Side-chain changes in a nanobody against a SnoaL-like protein

The target is a SnoaL-like domain-containing protein from Pseudomonadota: MTLPAPIETYFTAEAPQEGPRFAAAFAPEAIVHDEGKSHRGPAEIEAWWKAAKAKYRHRAEPLEVTEARGKTVVRARVSGHFPGSPAMLTFTFGLSGDRITDLRIGG

The starting nanobody, numbered sequentially and not by an antibody scheme, is: QLQLVESGGGLVQAGGSMRLSCAASGFIRYYRMGWHRQAPGKQRELVAKIFFVFTSYDDSVKGRFTISRDNTKNTVYLQMNSLKVEDTAVYYCAAVRGSGSDGYAYWGQGTQVTVSS

Structure prediction before any mutation:
Amino acid sequence: MTLPAPIETYFTAEAPQEGPRFAAAFAPEAIVHDEGKSHRGPAEIEAWWKAAKAKYRHRAEPLEVTEARGKTVVRARVSGHFPGSPAMLTFTFGLSGDRITDLRIGG
Amino acid sequence: QLQLVESGGGLVQAGGSMRLSCAASGFIRYYRMGWHRQAPGKQRELVAKIFFVFTSYDDSVKGRFTISRDNTKNTVYLQMNSLKVEDTAVYYCAAVRGSGSDGYAYWGQGTQVTVSS
């Protein structure tokens, strides 16, 4: 099983100047749910992503991908500047066409 | 600018095995890497691809070929088993960073694989 293109973009963006490319992987009305907060639309999602990179300097390595209930579920090892690093996190992606419509990040 | 250099090709009898290597000039962690092949008079075709741990193969090579990578050596491999005369081709290593297209941005110069009956 291969990663869908927008999910590949998600996991390969690292530097802040890549923010526009990262945001382009998301649909105009996409929602990201992370740390009990929601971020709606590419502009808020880009800001969330930049803030998280600045705070944690994290790197994610996707290790497994499955399909469940119409979603693409990726388990990844995430390392960075946070207690408990490295952590195994689950990224649950909703997709429509070549765009991410929903993302939930959890343990 | 990523540079790719293939090695390991040559002559092998049908049923034999061969391992190709592709050395990259930089870090390949975030690249989708692929092996393509081109037989005389044919269009170049994707044989196998790898992104992180995820692999995909053309149906004609499934179960016989294995793509792998070593990020610490910036090297991608193609292990080819149970080789057939139809596998004769020039094999190219390719790479692209970023998703959203089927194309590859960087290509090696190729290595010849010849399978004799």

Every structure and every effect on binding here is predicted by a model, not measured.

We begin with Ser99→Gly in the binder's CDR3, and predicted binding is much stronger. The serine only grazes the target's Ala5, Glu8, Thr9 and Arg21, whereas the glycine makes a backbone hydrogen bond to Glu8. Removing the side chain probably lets the loop settle against the target helix. This becomes the working design, on which we build until another outscores it.

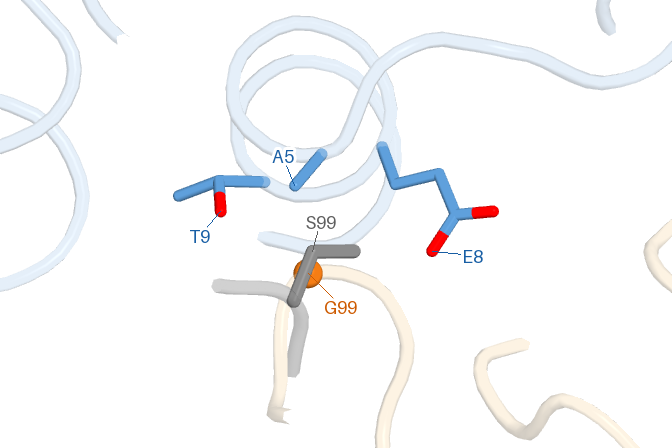
Ser99→Gly beside target Ala5, Glu8 and Thr9, with the old side chain in gray, the new in orange and target residues in blue. Here and below, any dashes link polar atoms that lie close in one sampled model; a bond that most other predictions lack is treated as absent in the text.

Next, Phe54→Trp + Gly98→Asp comes out far behind in the prediction. In the working design, Phe54 of CDR2 rests on the target's Leu3 and the stretch from Pro62 to Val65, while the backbone of Gly98 in CDR3 hydrogen-bonds to target Thr12 and Arg21. The model cannot place the variant reliably. Either larger residue might crowd its site, but we cannot tell which.

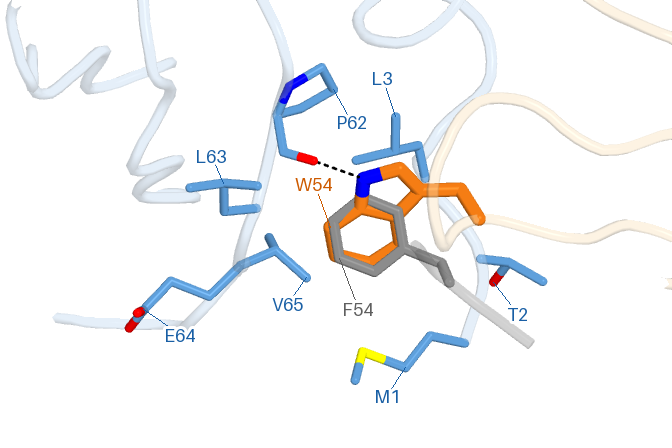
Phe54→Trp with target Leu3 and Pro62 through Val65.

Tyr30→Arg + Arg97→Gln is predicted to diminish binding. Tyr30, in CDR1, lies against target Thr12 and Glu14 and hydrogen-bonds to the latter. Arginine still touches both, bonds to Thr12, and forms salt bridges with Glu14 and Glu18. In CDR3, Gln97 keeps only a hydrogen bond to Glu18, where Arg97 has a salt bridge as well as a bond to the Thr12 backbone. The binder's Gly98 and Gly99 also lose their backbone bonds, which may cost more than the new charge pairs return.

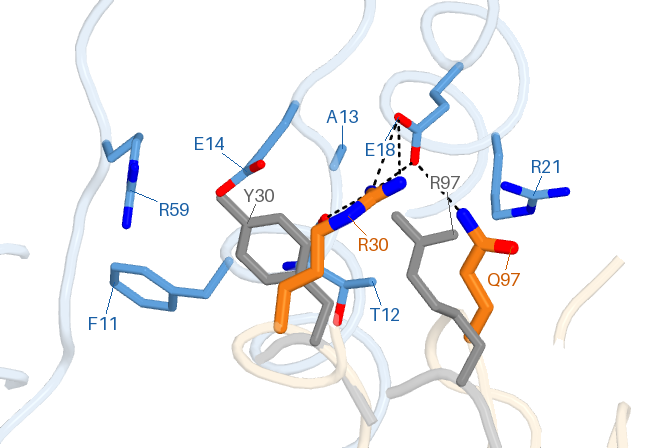
Tyr30→Arg + Arg97→Gln among target Thr12, Glu14, Glu18 and Arg21.

With Gly98→Pro alone, the design scores far below the working design. No dependable complex emerges, so the reason is an inference. Proline has no amide hydrogen and restricts the backbone, which could keep CDR3 from taking the shape that reaches target Thr12 and Arg21.

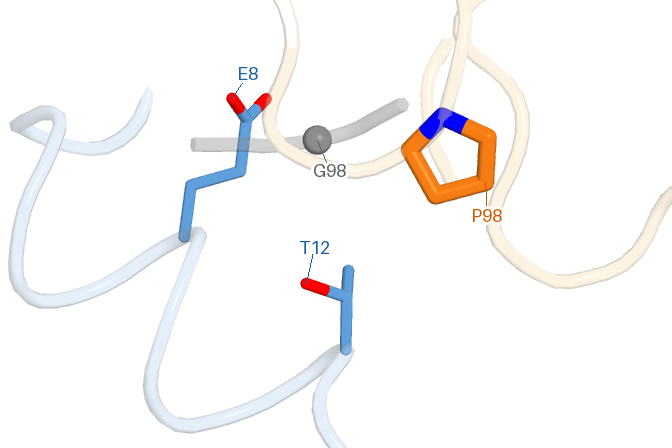
Gly98→Pro near target Glu8 and Thr12.

Arg29→Trp + Gly98→Thr is expected to give a much weaker binder. Arg29 in CDR1 sits near the target's Arg59, so replacing it removes a pairing of like charges, yet the model finds no convincing arrangement. A branched threonine may not fit where glycine hugs the target, although the tryptophan could also be responsible.

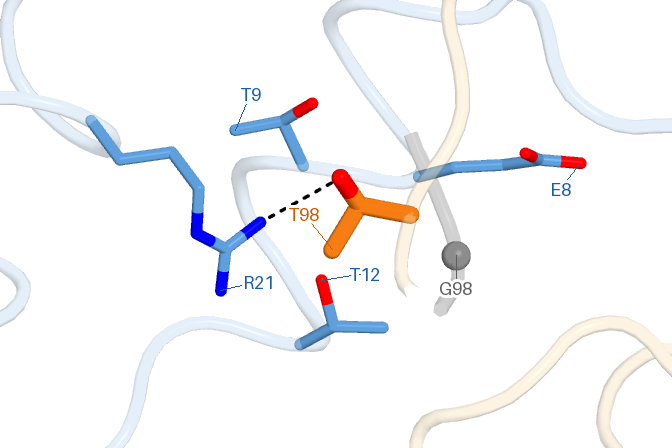
Gly98→Thr with target Glu8, Thr9, Thr12 and Arg21.

For Arg29→Ser + Gly99→Tyr, predicted binding is much weaker. The variant's placement is uncertain, leaving no new contacts to read. A large ring where Gly99 bonds to target Glu8 could push CDR3 off the helix, but its effect is not separated from the serine's.

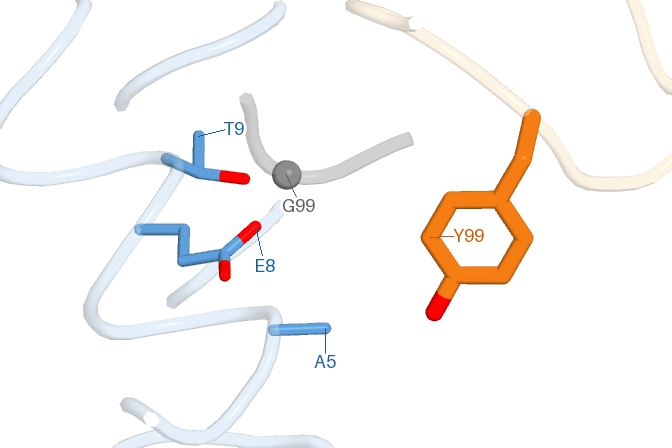
Gly99→Tyr, laid onto the earlier design's pose, beside target Ala5, Glu8 and Thr9.

Now take Phe52→Tyr in CDR2, which scores about level with the working design. Both rings lie on the target's strand residues Glu61 and Pro62. Tyrosine adds a hydrogen bond to the backbone of target Phe11, while the binder's Gly98 loses its bond to Thr12, so gain and loss may cancel. Phenylalanine stays.

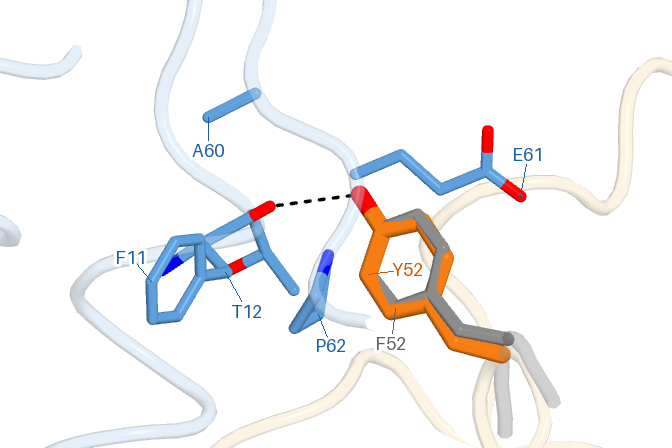
Phe52→Tyr with target Phe11, Glu61 and Pro62.

Phe54→Tyr + Gly98→Asp falls far behind in the prediction. There is no trustworthy pose to compare with the old contacts. Every design that replaces Gly98 has now fared badly, which suggests a need for glycine, though only the proline was tested alone.

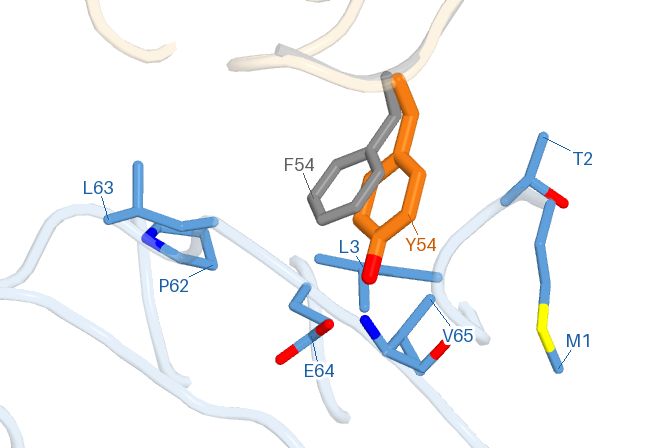
Phe54→Tyr, laid onto the earlier design's pose, with target Leu3 and Pro62 through Val65.

The pair Arg32→Asp + Phe52→Lys is predicted to diminish binding sharply. Arg32 in CDR1 forms a salt bridge with target Glu8, and aspartate would put a negative charge next to that acid. Lysine, meanwhile, lacks the flat face that Phe52 lays on target Glu61 and Pro62. Both are plausible costs, but the model settles on no clear complex.

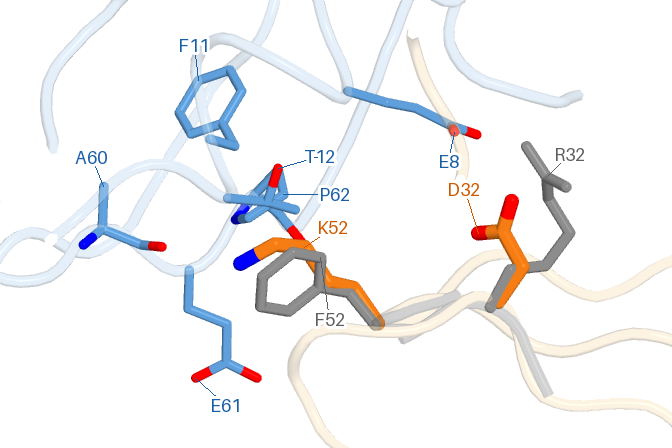
Arg32→Asp + Phe52→Lys, laid onto the earlier design's pose, near target Glu8, Glu61 and Pro62.

Phe51→Lys + Gly99→His scores far below the working design. Phe51 in CDR2 nestles against the target's Leu3, Glu8 and Thr12. This design trades that ring for a flexible, charged chain and adds bulk in CDR3. Without a reliable structure, we cannot divide the blame.

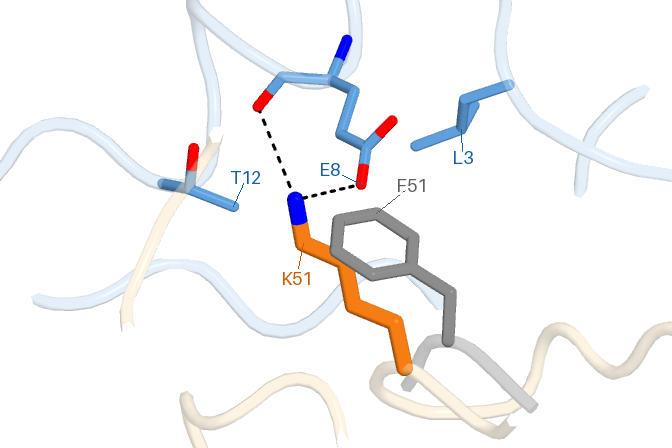
Phe51→Lys with target Leu3, Glu8 and Thr12.

With Phe51→Asn by itself, predicted binding is much weaker. Asparagine touches target Glu8 and hydrogen-bonds to it, but no longer reaches Leu3 or Thr12. Even a new salt bridge from the binder's Arg29 to target Glu61 does not compensate. Broad nonpolar coverage seems to matter more here than an added polar bond.

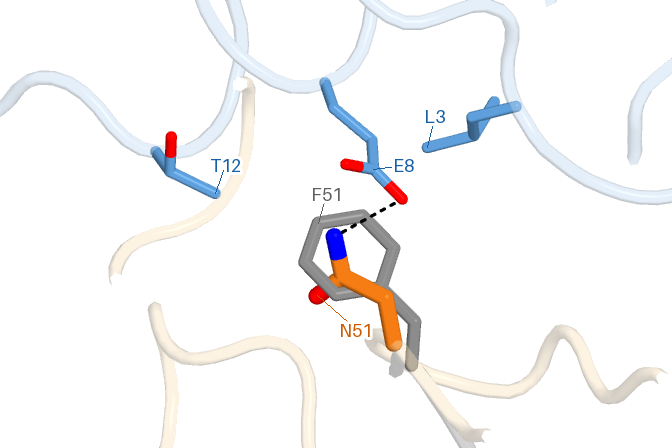
Phe51→Asn beside target Leu3, Glu8 and Thr12.

One position along, Phe52→Thr comes out far behind in the prediction. Threonine keeps the contact with target Pro62 but gives up Glu61. Since tyrosine is tolerated, the likely requirement is a ring wide enough to cover both residues.

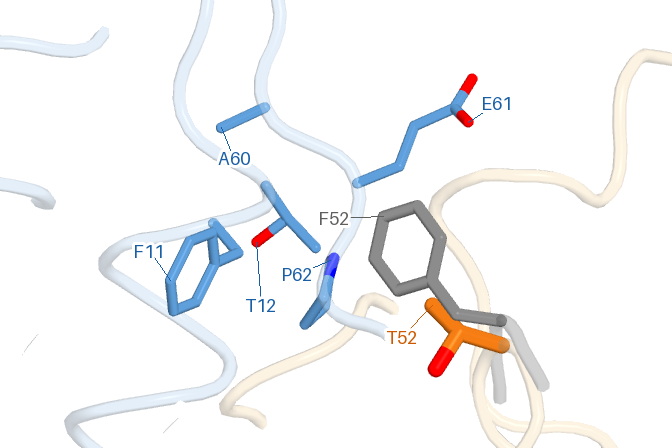
Phe52→Thr near target Ala60, Glu61 and Pro62.

Phe54→Val is expected to make a much weaker binder. Of the target patch formed by Leu3 and Pro62 through Val65, valine reaches only Val65, and the binder's Gly98 also loses its bond to target Arg21. Valine is hydrophobic, but apparently too short to span this surface.

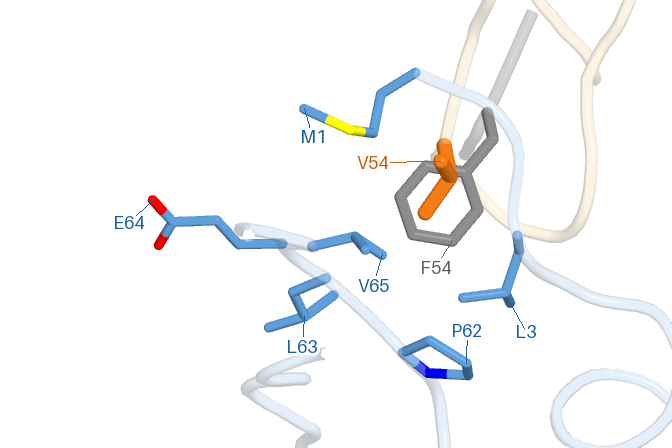
Phe54→Val with target Leu3, Pro62 and Val65.

Back in CDR1, Arg32→Val scores far below the working design. Valine touches target Glu8 but cannot pair with its charge. The binder's Lys49 takes up a salt bridge with that glutamate, while Tyr30 and Gly98 lose their hydrogen bonds to target Glu14 and Arg21, respectively. Arg32 may therefore help keep the neighboring loops in register.

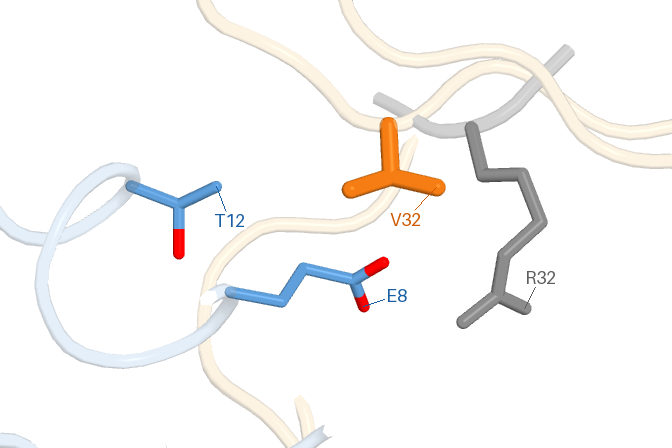
Arg32→Val beside target Glu8 and Thr12.

Tyr30→Asn + Ser101→Gly is predicted to boost binding. Asn30 preserves the contact with target Thr12 and the hydrogen bond to Glu14, and adds a bond to the Thr12 backbone. Its neighbor Arg29 now forms a salt bridge with target Glu14, leans on Arg59 and bonds to the backbone of Ala60, perhaps because the smaller residue leaves room. Position 101 in CDR3 has no lasting target contact before or after, but could affect loop shape, so neither change gets sole credit. Both enter the working design.

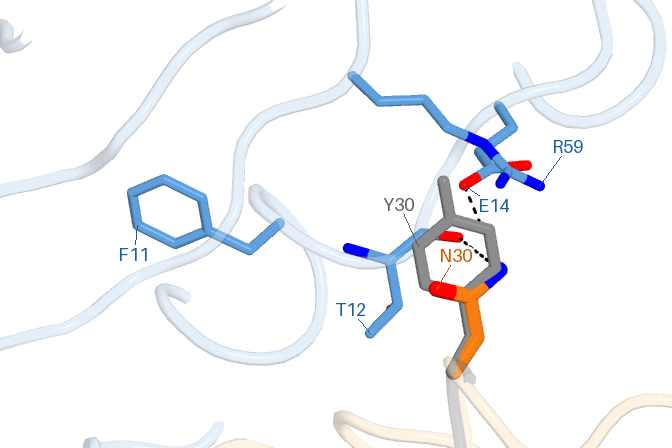
Tyr30→Asn among target Phe11, Thr12, Glu14 and Arg59.

On that background, Phe51→Arg makes predicted binding much weaker. A positive charge might seem suited to target Glu8, yet the model cannot dock this variant with any certainty. As with asparagine and lysine, the probable cost is losing the ring against target Leu3 and Thr12.

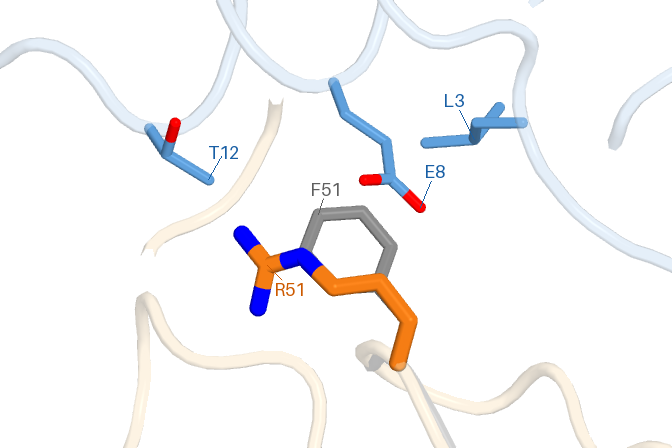
Phe51→Arg with target Leu3, Glu8 and Thr12.

Gly99→His, this time alone, comes out behind in the prediction. Histidine lies against target Ala5 and Thr9, but the backbone bond to Glu8 is gone, as is the bond from the binder's Arg29 to target Ala60. Together with the serine result, this suggests that a close backbone approach is worth more here than side-chain contact.

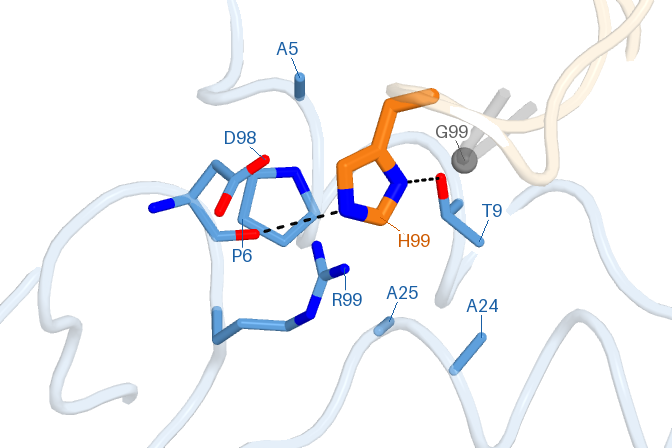
Gly99→His, with the old binder laid onto the new pose, near target Ala5, Pro6 and Thr9.

Phe54→Ile + Gly103→Asn scores above the working design. Isoleucine gives up target Leu63 and Glu64 but holds Leu3, Pro62 and Val65, and the binder's Lys49 gains contact with target Thr2. The contrast with valine suggests that reaching Leu3 and Pro62 matters more than being aromatic. Position 103 in CDR3 makes no consistent contact as either residue, though an indirect contribution remains possible. The pair is carried forward.

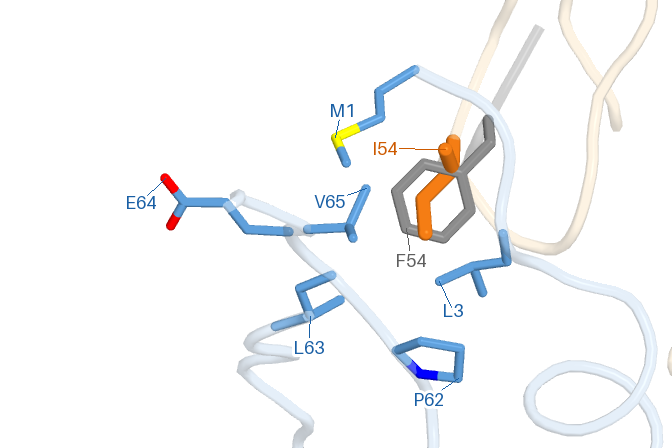
Phe54→Ile with target Leu3, Pro62 and Val65.

With Arg32→Thr + Ser56→Tyr, predicted binding is weaker. In CDR2, Tyr56 rests on target Thr2, which serine hardly reaches, but the binder's Lys49 loses its own packing there. Thr32 only brushes target Glu8. The missing salt bridge is the likeliest cost, in keeping with the valine result at that position.

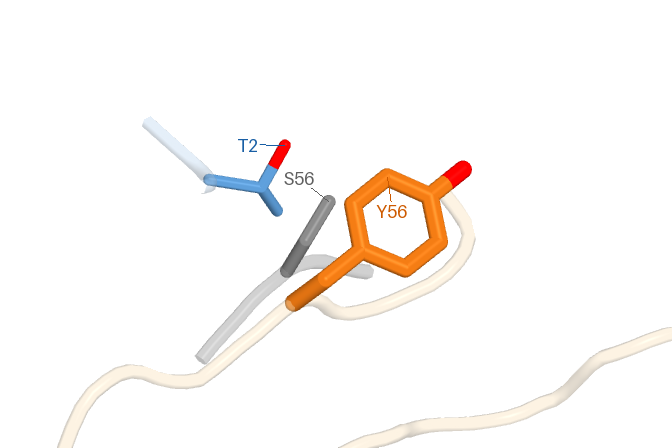
Ser56→Tyr beside target Thr2.

The best design of the series thus carries Tyr30→Asn + Phe54→Ile + Ser99→Gly + Ser101→Gly + Gly103→Asn, and it is expected to be a much stronger binder than the start. Its interface is modelled with confidence, and its sequence is: QLQLVESGGGLVQAGGSMRLSCAASGFIRNYRMGWHRQAPGKQRELVAKIFFVITSYDDSVKGRFTISRDNTKNTVYLQMNSLKVEDTAVYYCAAVRGGGGDNYAYWGQGTQVTVSS

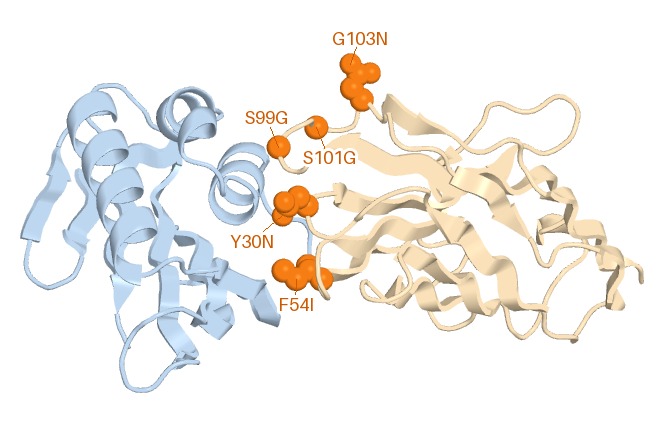
The whole final complex, with the target in pale blue, the binder in pale orange and the side chains that differ from the start as orange spheres.

So what does this target want from a binder? Around its Leu3 and the strand from Glu61 to Val65, the predictions favor a hydrophobic CDR2. That means phenylalanine at binder position 51, phenylalanine or tyrosine at 52, and at 54 a nonpolar side chain with the reach of isoleucine or phenylalanine. The binder's Val53, never varied, covers target Leu63.

At the target's acidic residues, the predictions favor keeping the binder's arginines: Arg32 against Glu8 and, with less direct evidence, Arg97 against Glu18 and Arg29 against Glu14. A compact asparagine at binder position 30 suits target Thr12, though it was only tested with a partner change. Along the helices, glycines at binder positions 98 and 99 let the backbone itself bond to target Arg21 and Glu8.

The predictions argue against adding side chains at those two glycines, putting polar or charged residues at 51, shrinking 52 or 54 to the size of threonine or valine, and giving up the positive charge at 32.